# A nanobody against a Halanaerobium carrier-like protein

How does a protein grip a surface where leucine and valine lie among glutamates, lysines and arginine? The hydrocarbon favors burial, while the charges give up their water only at a price. That is the problem posed by our target, a putative Se/S carrier protein-like domain-containing protein from Halanaerobium.

Here is the target sequence: MKANKEKLILFQSTHHSIKAKNILSNNELKFRTTAVPPVISSDCGSAISTEVELEVLKRLFDKNNILVEAIYSFKKNNGNKEYKKIYNRD

And here is the starting nanobody: EVQLVESGGGLVQPGRSLTLSCAASGFFSVANIYGWYRQAPGKQRELVAAILRDLIAYADSVKGRFTISRDNAKNSIYLQMNSLRPEDTALYYCAASNLRRGSKTYWGQGTQVTVSS

Modelled complex:
């Protein structure tokens, strides 16, 4: 099995990011905190990286009123990461 | 270690229904997510449905048509597939994952579902 499983999640605020970390931890789901890549946004902040499936993330965050700005997948292309937005708040 | 055995696949006409079953044996409690995935020839394996405790999630393409359920007494996971379409044709896998540490995923061998008129 293969595919880019890792996803980058940007939140609408630090409050939502902190709430998301707590919810992921409480459900025993692995994640990493990381900086928002400059190519995605010049705004400062932190993002969460995780391998949890998009569909599970959406349900979990909706249930807990966590406002997501965007979710990206990424793939390596000649050593560079190329980000693809796979979910956007509307 | 968890062993997973899928059953219930087959050839069906569009619009019909099919129920997949997944029997689990071994140390079932080490996984925190259970689900169904599918893979069509030449495509990447994709999530169909998942259960995390009492949280249930579906791929957008199957919402309203597929239902995942779990029977803890039988250590079994089911996928009820209604209103089947040709694009649902795929090898369906049962999976159990522990995403807390190392992202260990246990896979069954798969059961083929073919939807053709």
């Amino acid at each position: 099995m293969k595919a880019n499983k890792e996803k980058l999640i940007l939140f609408q605020s630090t409050h939502h990011s902190i709430k998301a970390k707590n919810i992921l931890s409480n459900n025993e789901l692995k994640f990493r905190t990381t900086a928002v890549p400059p190519v995605i946004s010049s705004d400062c902040g932190s993002a969460i990286s995780t391998e949890v499936e998009l569909e599970v993330l959406k349900r979990l965050f909706d249930k807990n009123n966590i406002l997501v700005e965007a979710i990206y997948s990424f793939k390596k292309n000649n050593g560079n990461k190329e980000y693809k937005k796979i979910y956007n708040r509307d | 270690e968890v062993q997973l055995v899928e059953s219930g696949g087959g050839l069906v006409q569009p619009g019909r229904s099919l129920t997949l079953s997944c029997a689990a044996s071994g140390f079932f409690s080490v996984a925190n997510i259970y689900g169904w995935y599918r893979q069509a020839p030449g495509k990447q394996r994709e999530l169909v449905a998942a259960i995390l405790r009492d949280l249930i999630a579906y791929a957008d393409s199957v919402k309203g048509r597929f239902t995942i359920s779990r029977d803890n007494a039988k250590n079994s996971i089911y996928l009820q597939m209604n209103s089947l379409r040709p694009e649902d044709t795929a090898l369906y896998y049962c999976a159990a994952s522990n995403l807390r540490r190392g992202s260990k995923t246990y896979w069954g061998q798969g059961t083929q579902v073919t939807v053709s008129s």

Every structure and outcome here is computed, so treat the effects as plausible predictions that no measurement has checked. Numbering runs sequentially along each chain, without an antibody scheme. We compare each candidate with the working design, the best so far.

## The CDR3 and CDR2 loops

We begin in CDR3 with Ser103Gly, which is predicted to be tolerated, without benefit. The serine lies against target Glu51 and hydrogen-bonds to it. Glycine gives that up, but its backbone bonds to target Lys2, and binder Arg53 gains a bond to the backbone of target Asn26. These exchanges may balance out, and serine stays.

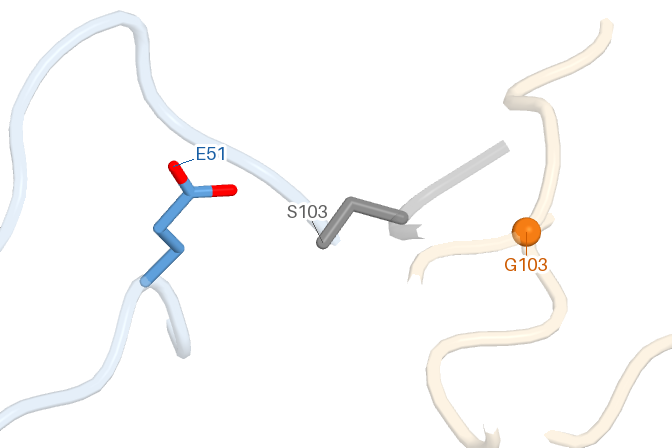
Ser103Gly beside target Glu51, with the old side chain in gray, the new residue in orange and the target in blue. These views use one predicted model apiece and draw its polar contacts as dashes; a bond that most other predictions lack is treated as absent in the text.

Leu52Trp/Asp54Pro, in CDR2, is predicted to be severely damaging. Binder Leu52 rests on target Asn27 and Leu29, while Asp54 has no lasting partner. After the change, the nanobody cannot be placed reliably. The indole may crowd the site or proline may distort the loop, but we cannot separate the two.

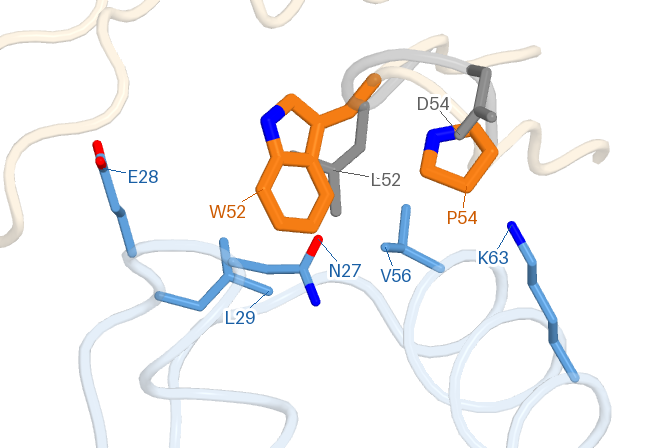
Leu52Trp/Asp54Pro overlaid on the earlier pose, near target Asn27, Glu28 and Leu29.

Leu99Ile leaves predicted binding essentially unchanged. This CDR3 leucine touches target Leu29 and Val52 and makes a backbone-to-backbone hydrogen bond with Lys30. Isoleucine instead meets target Glu28 and Leu29. Binder Ser103 loses its bond to target Glu51, perhaps offset by one from binder Arg53 to target Asn26. We keep leucine.

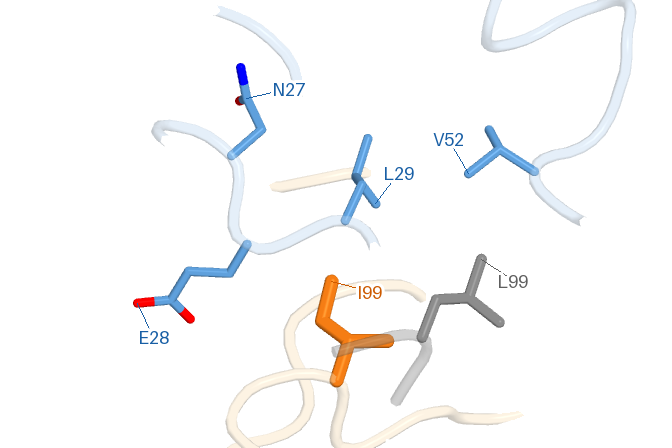
Leu99Ile with target Asn27, Glu28, Leu29 and Val52.

Ala57Arg is predicted to destabilize the complex greatly. The methyl group of this CDR2 alanine fits against Glu55 and Val56 on a target helix, and with arginine no trustworthy arrangement emerges. A nearby glutamate looks inviting for a positive charge, but there is probably too little room.

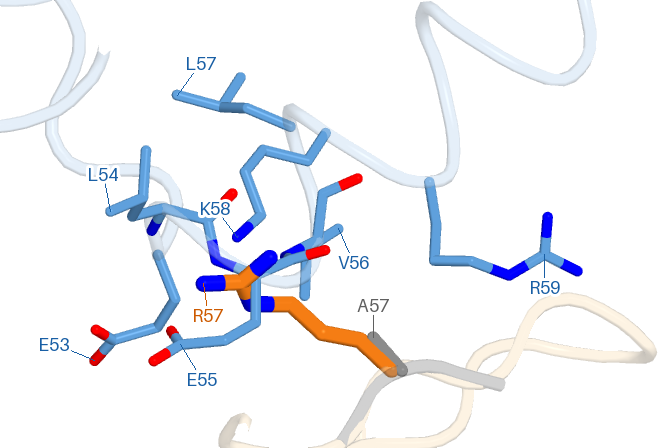
Ala57Arg superimposed on the earlier pose, by target Glu55, Val56 and their neighbors.

Back in CDR3, Arg100Ser is level by the score and is not kept. Both residues lean on target Glu28, which suggests that this contact needs neither length nor charge.

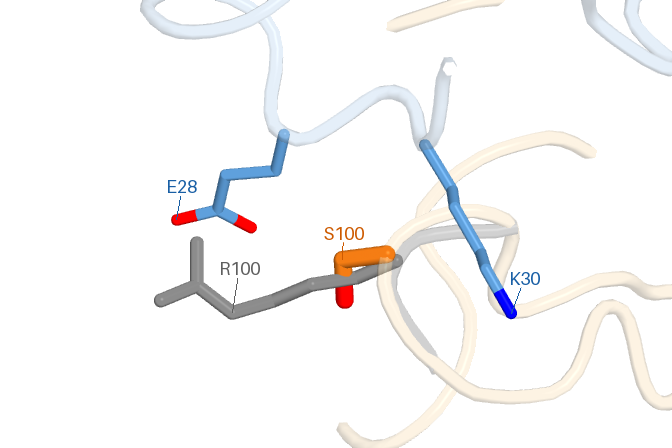
Arg100Ser with target Glu28 and Lys30.

## CDR1 and its neighboring loops

Ile33Met, in CDR1, is predicted to boost binding greatly. Isoleucine makes no persistent target contact, whereas methionine grazes target Glu53 and Val56. Meanwhile, binder Arg53 loses its salt bridge to target Glu28. A flexible side chain may settle more easily here, but such faint contacts hardly explain so large a gain. Met33 enters the working design.

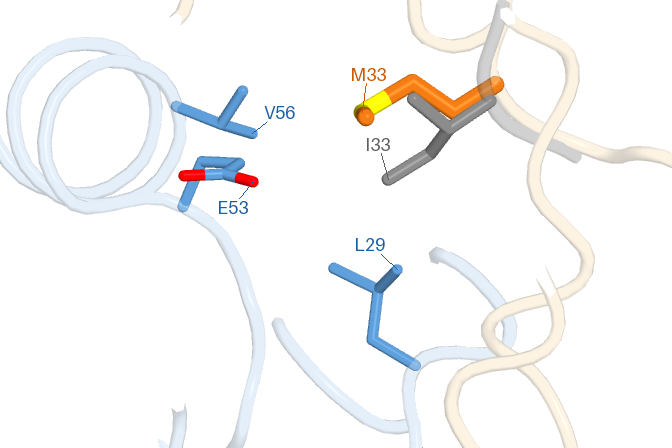
Ile33Met with target Leu29, Glu53 and Val56.

Ser103Arg makes no appreciable difference by the score. Serine at this stage bonds to target Lys5 and touches Glu51. Arginine hydrogen-bonds with Glu51 and reaches target Glu53 for a salt bridge. The cost of desolvating and ordering a long side chain may cancel those gains, and serine remains.

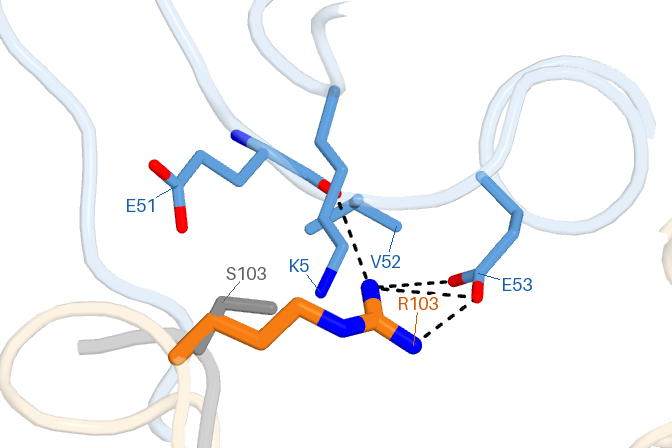
Ser103Arg among target Lys5, Glu51, Val52 and Glu53.

With Arg53Asp, predicted binding diminishes sharply. The CDR2 arginine donates a hydrogen bond to the backbone of target Asn26, and the aspartate candidate has no dependable placement. Aspartate is shorter, its side chain cannot donate that bond, and its charge may be repelled by target Glu28.

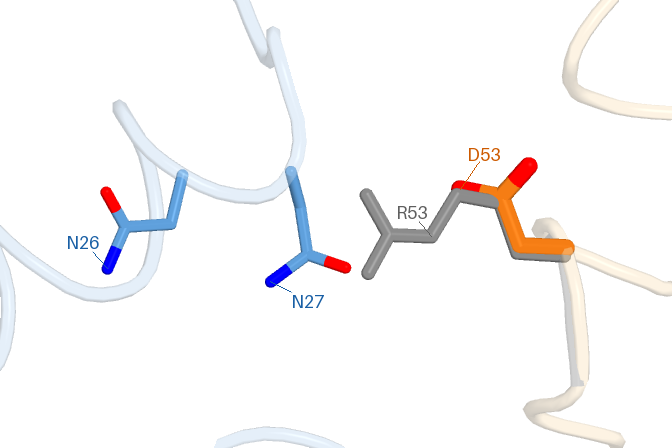
Arg53Asp near target Asn26 and Asn27.

Ala50Ile/Arg101Met is far inferior by the score. Ala50 in CDR2 only brushes target Val56, while Arg101 in CDR3 bonds through its backbone to target Lys30. How the altered nanobody would sit is uncertain. Isoleucine might overfill a small space, although neither replacement is tested alone.

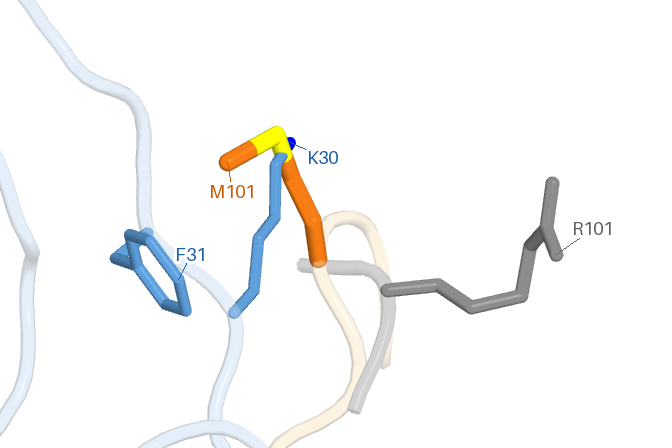
Arg101Met laid onto the earlier pose, with target Lys30 and Phe31.

## Around target Leu29 and Glu51

Leu99Tyr is predicted to stabilize the complex. Tyrosine preserves leucine's contact with target Leu29 and the backbone bond to Lys30, and it also covers target Glu51 and Val52. A broad ring with a polar tip plausibly suits this mixed surface. Elsewhere, the backbone of binder Ser103 gains a bond to target Lys5, and binder Asp60 loses a salt bridge to target Lys58. We carry Tyr99 forward.

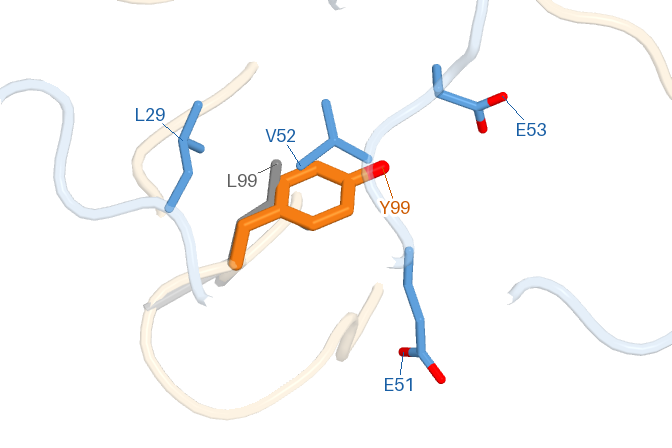
Leu99Tyr against target Leu29, Glu51, Val52 and Glu53.

Met33Val/Ile56Val is superior by the score. Binder residue 33 shifts its light touch from target Glu53 and Val56 to Leu29. Binder residue 56, in CDR2, skims target Arg59 before and after, and binder Leu52 loses contact with target Leu29. The contacts offer no clear explanation, and neither valine can take sole credit. Both join the working design.

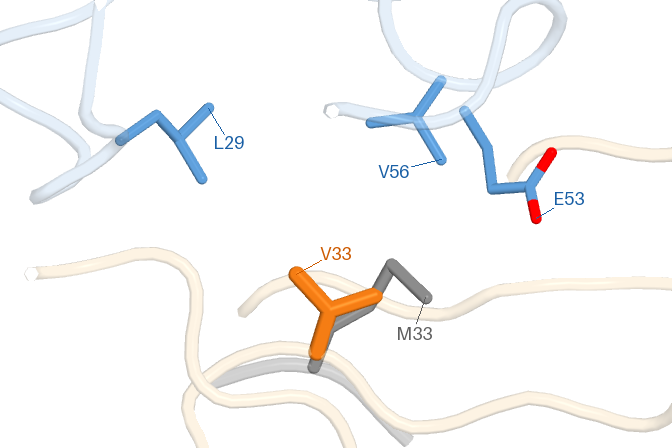
Met33Val with target Leu29, Glu53 and Val56.

Ser103Trp is predicted to be highly damaging. Tryptophan still lies against target Glu51, but serine's hydrogen bonds to Lys5 and Glu51 disappear. Binder Tyr99 and Arg101 also lose their backbone bonds to target Lys30, although CDR2 gains contacts with target Leu29 and Asn27. Since glycine and arginine are tolerated in earlier designs, the likely trouble is a rigid, bulky ring displacing CDR3.

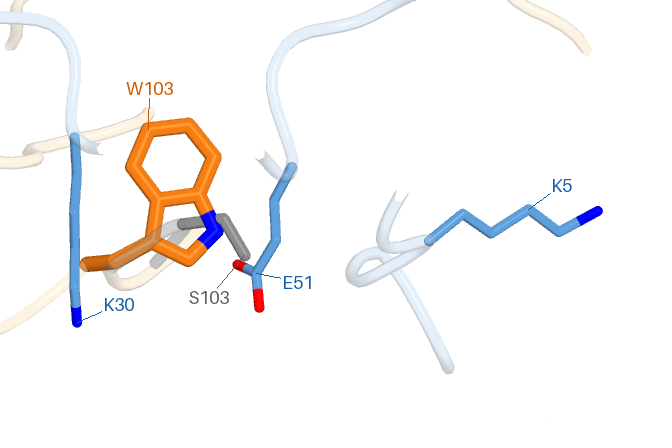
Ser103Trp beside target Lys5, Lys30 and Glu51.

## The CDR2 edge and the CDR3 contacts

Tyr58Phe is predicted to be tolerated, with no gain. Either ring makes only glancing contact with target Glu55, so the hydroxyl at this CDR2 position seems dispensable. The working design retains tyrosine.

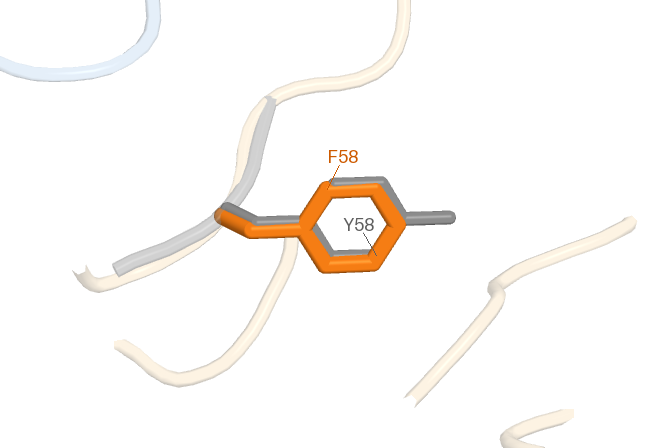
Tyr58Phe, with no target residue near enough to draw.

For Tyr99Asn/Ser103Val, the prediction is a strongly destabilized complex. Asparagine holds on to target Leu29 and the Lys30 backbone but no longer reaches Glu51 or Val52. Valine touches target Glu51 without serine's hydrogen bonds to it and to Lys5. Either loss could matter, and binder Leu52 regaining target Leu29 evidently does not compensate.

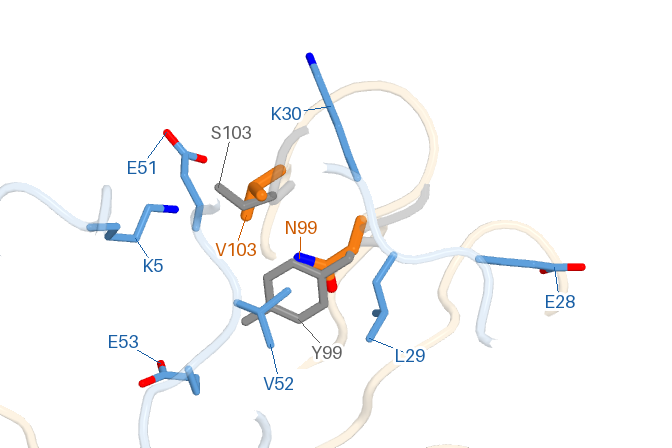
Tyr99Asn/Ser103Val with target Lys5, Leu29, Lys30, Glu51 and Val52.

Tyr99Leu is predicted to diminish binding. Leucine maintains the contacts with target Leu29, Val52 and Lys30 but misses Glu51, and binder Ser103 loses its bonds to target Lys5. The drop comes even though binder Leu52 recovers target Leu29 and binder Asp60 escapes the like charge of target Glu55. Again the ring's reach appears useful, so tyrosine stays.

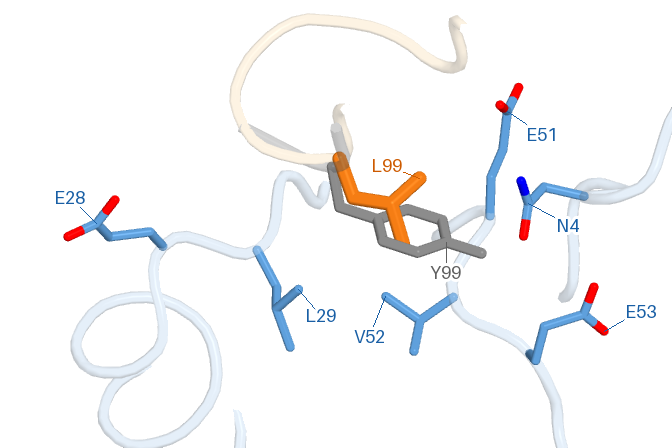
Tyr99Leu near target Leu29, Glu51 and Val52.

Arg101Val is about equal by the score and is not adopted. Arginine's backbone bond to target Lys30 gives way to a faint touch from valine, suggesting that neither this bond nor the charge is essential.

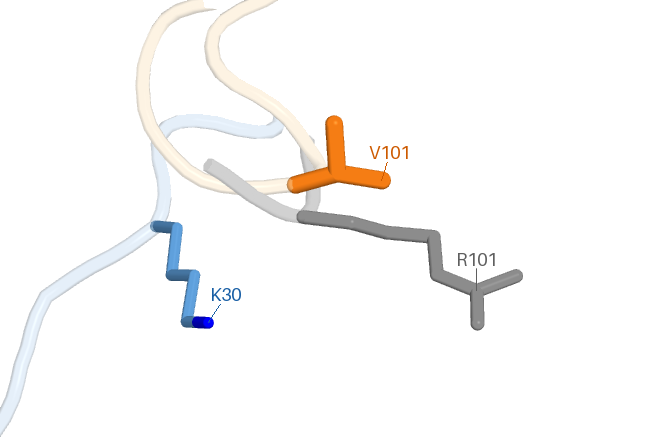
Arg101Val beside target Lys30.

## The interface as a whole

The best design carries Ile33Val/Ile56Val/Leu99Tyr. It is far superior to the start by the score, and its interface is modelled with confidence.

Here is its sequence: EVQLVESGGGLVQPGRSLTLSCAASGFFSVANVYGWYRQAPGKQRELVAAILRDLVAYADSVKGRFTISRDNAKNSIYLQMNSLRPEDTALYYCAASNYRRGSKTYWGQGTQVTVSS

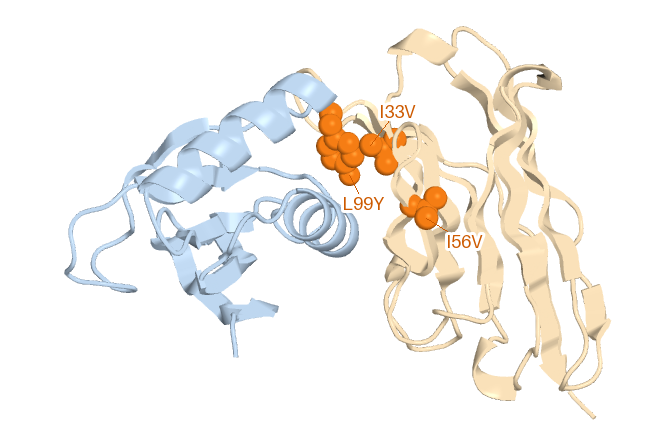
The whole complex, with the target in pale blue, the binder in pale orange and the side chains of Ile33Val/Ile56Val/Leu99Tyr as orange spheres.

So what does this target want? In CDR3, the predictions favor tyrosine at 99, spanning target Leu29, Glu51 and Val52 while its backbone pairs with Lys30. A small polar serine at binder position 103 suits target Lys5 and Glu51. In CDR1, they prefer methionine to isoleucine at 33, and valine more still when it comes with valine at binder position 56.

In CDR2, they favor a small side chain at 57 against the helix, and arginine at 53 facing target Asn26 and Glu28. Binder Asn32, Tyr37, Leu47, Leu52 and Leu55 also contact the target, though their individual importance is untested. Binder positions 58, 100 and 101 each accept the single replacement tried.

The predictions advise against aspartate at binder position 53, arginine at 57 and tryptophan at 103, along with the pairs Leu52Trp/Asp54Pro, Ala50Ile/Arg101Met and Tyr99Asn/Ser103Val. Charged as this surface is, they appear to reward a good fit more than an extra salt bridge.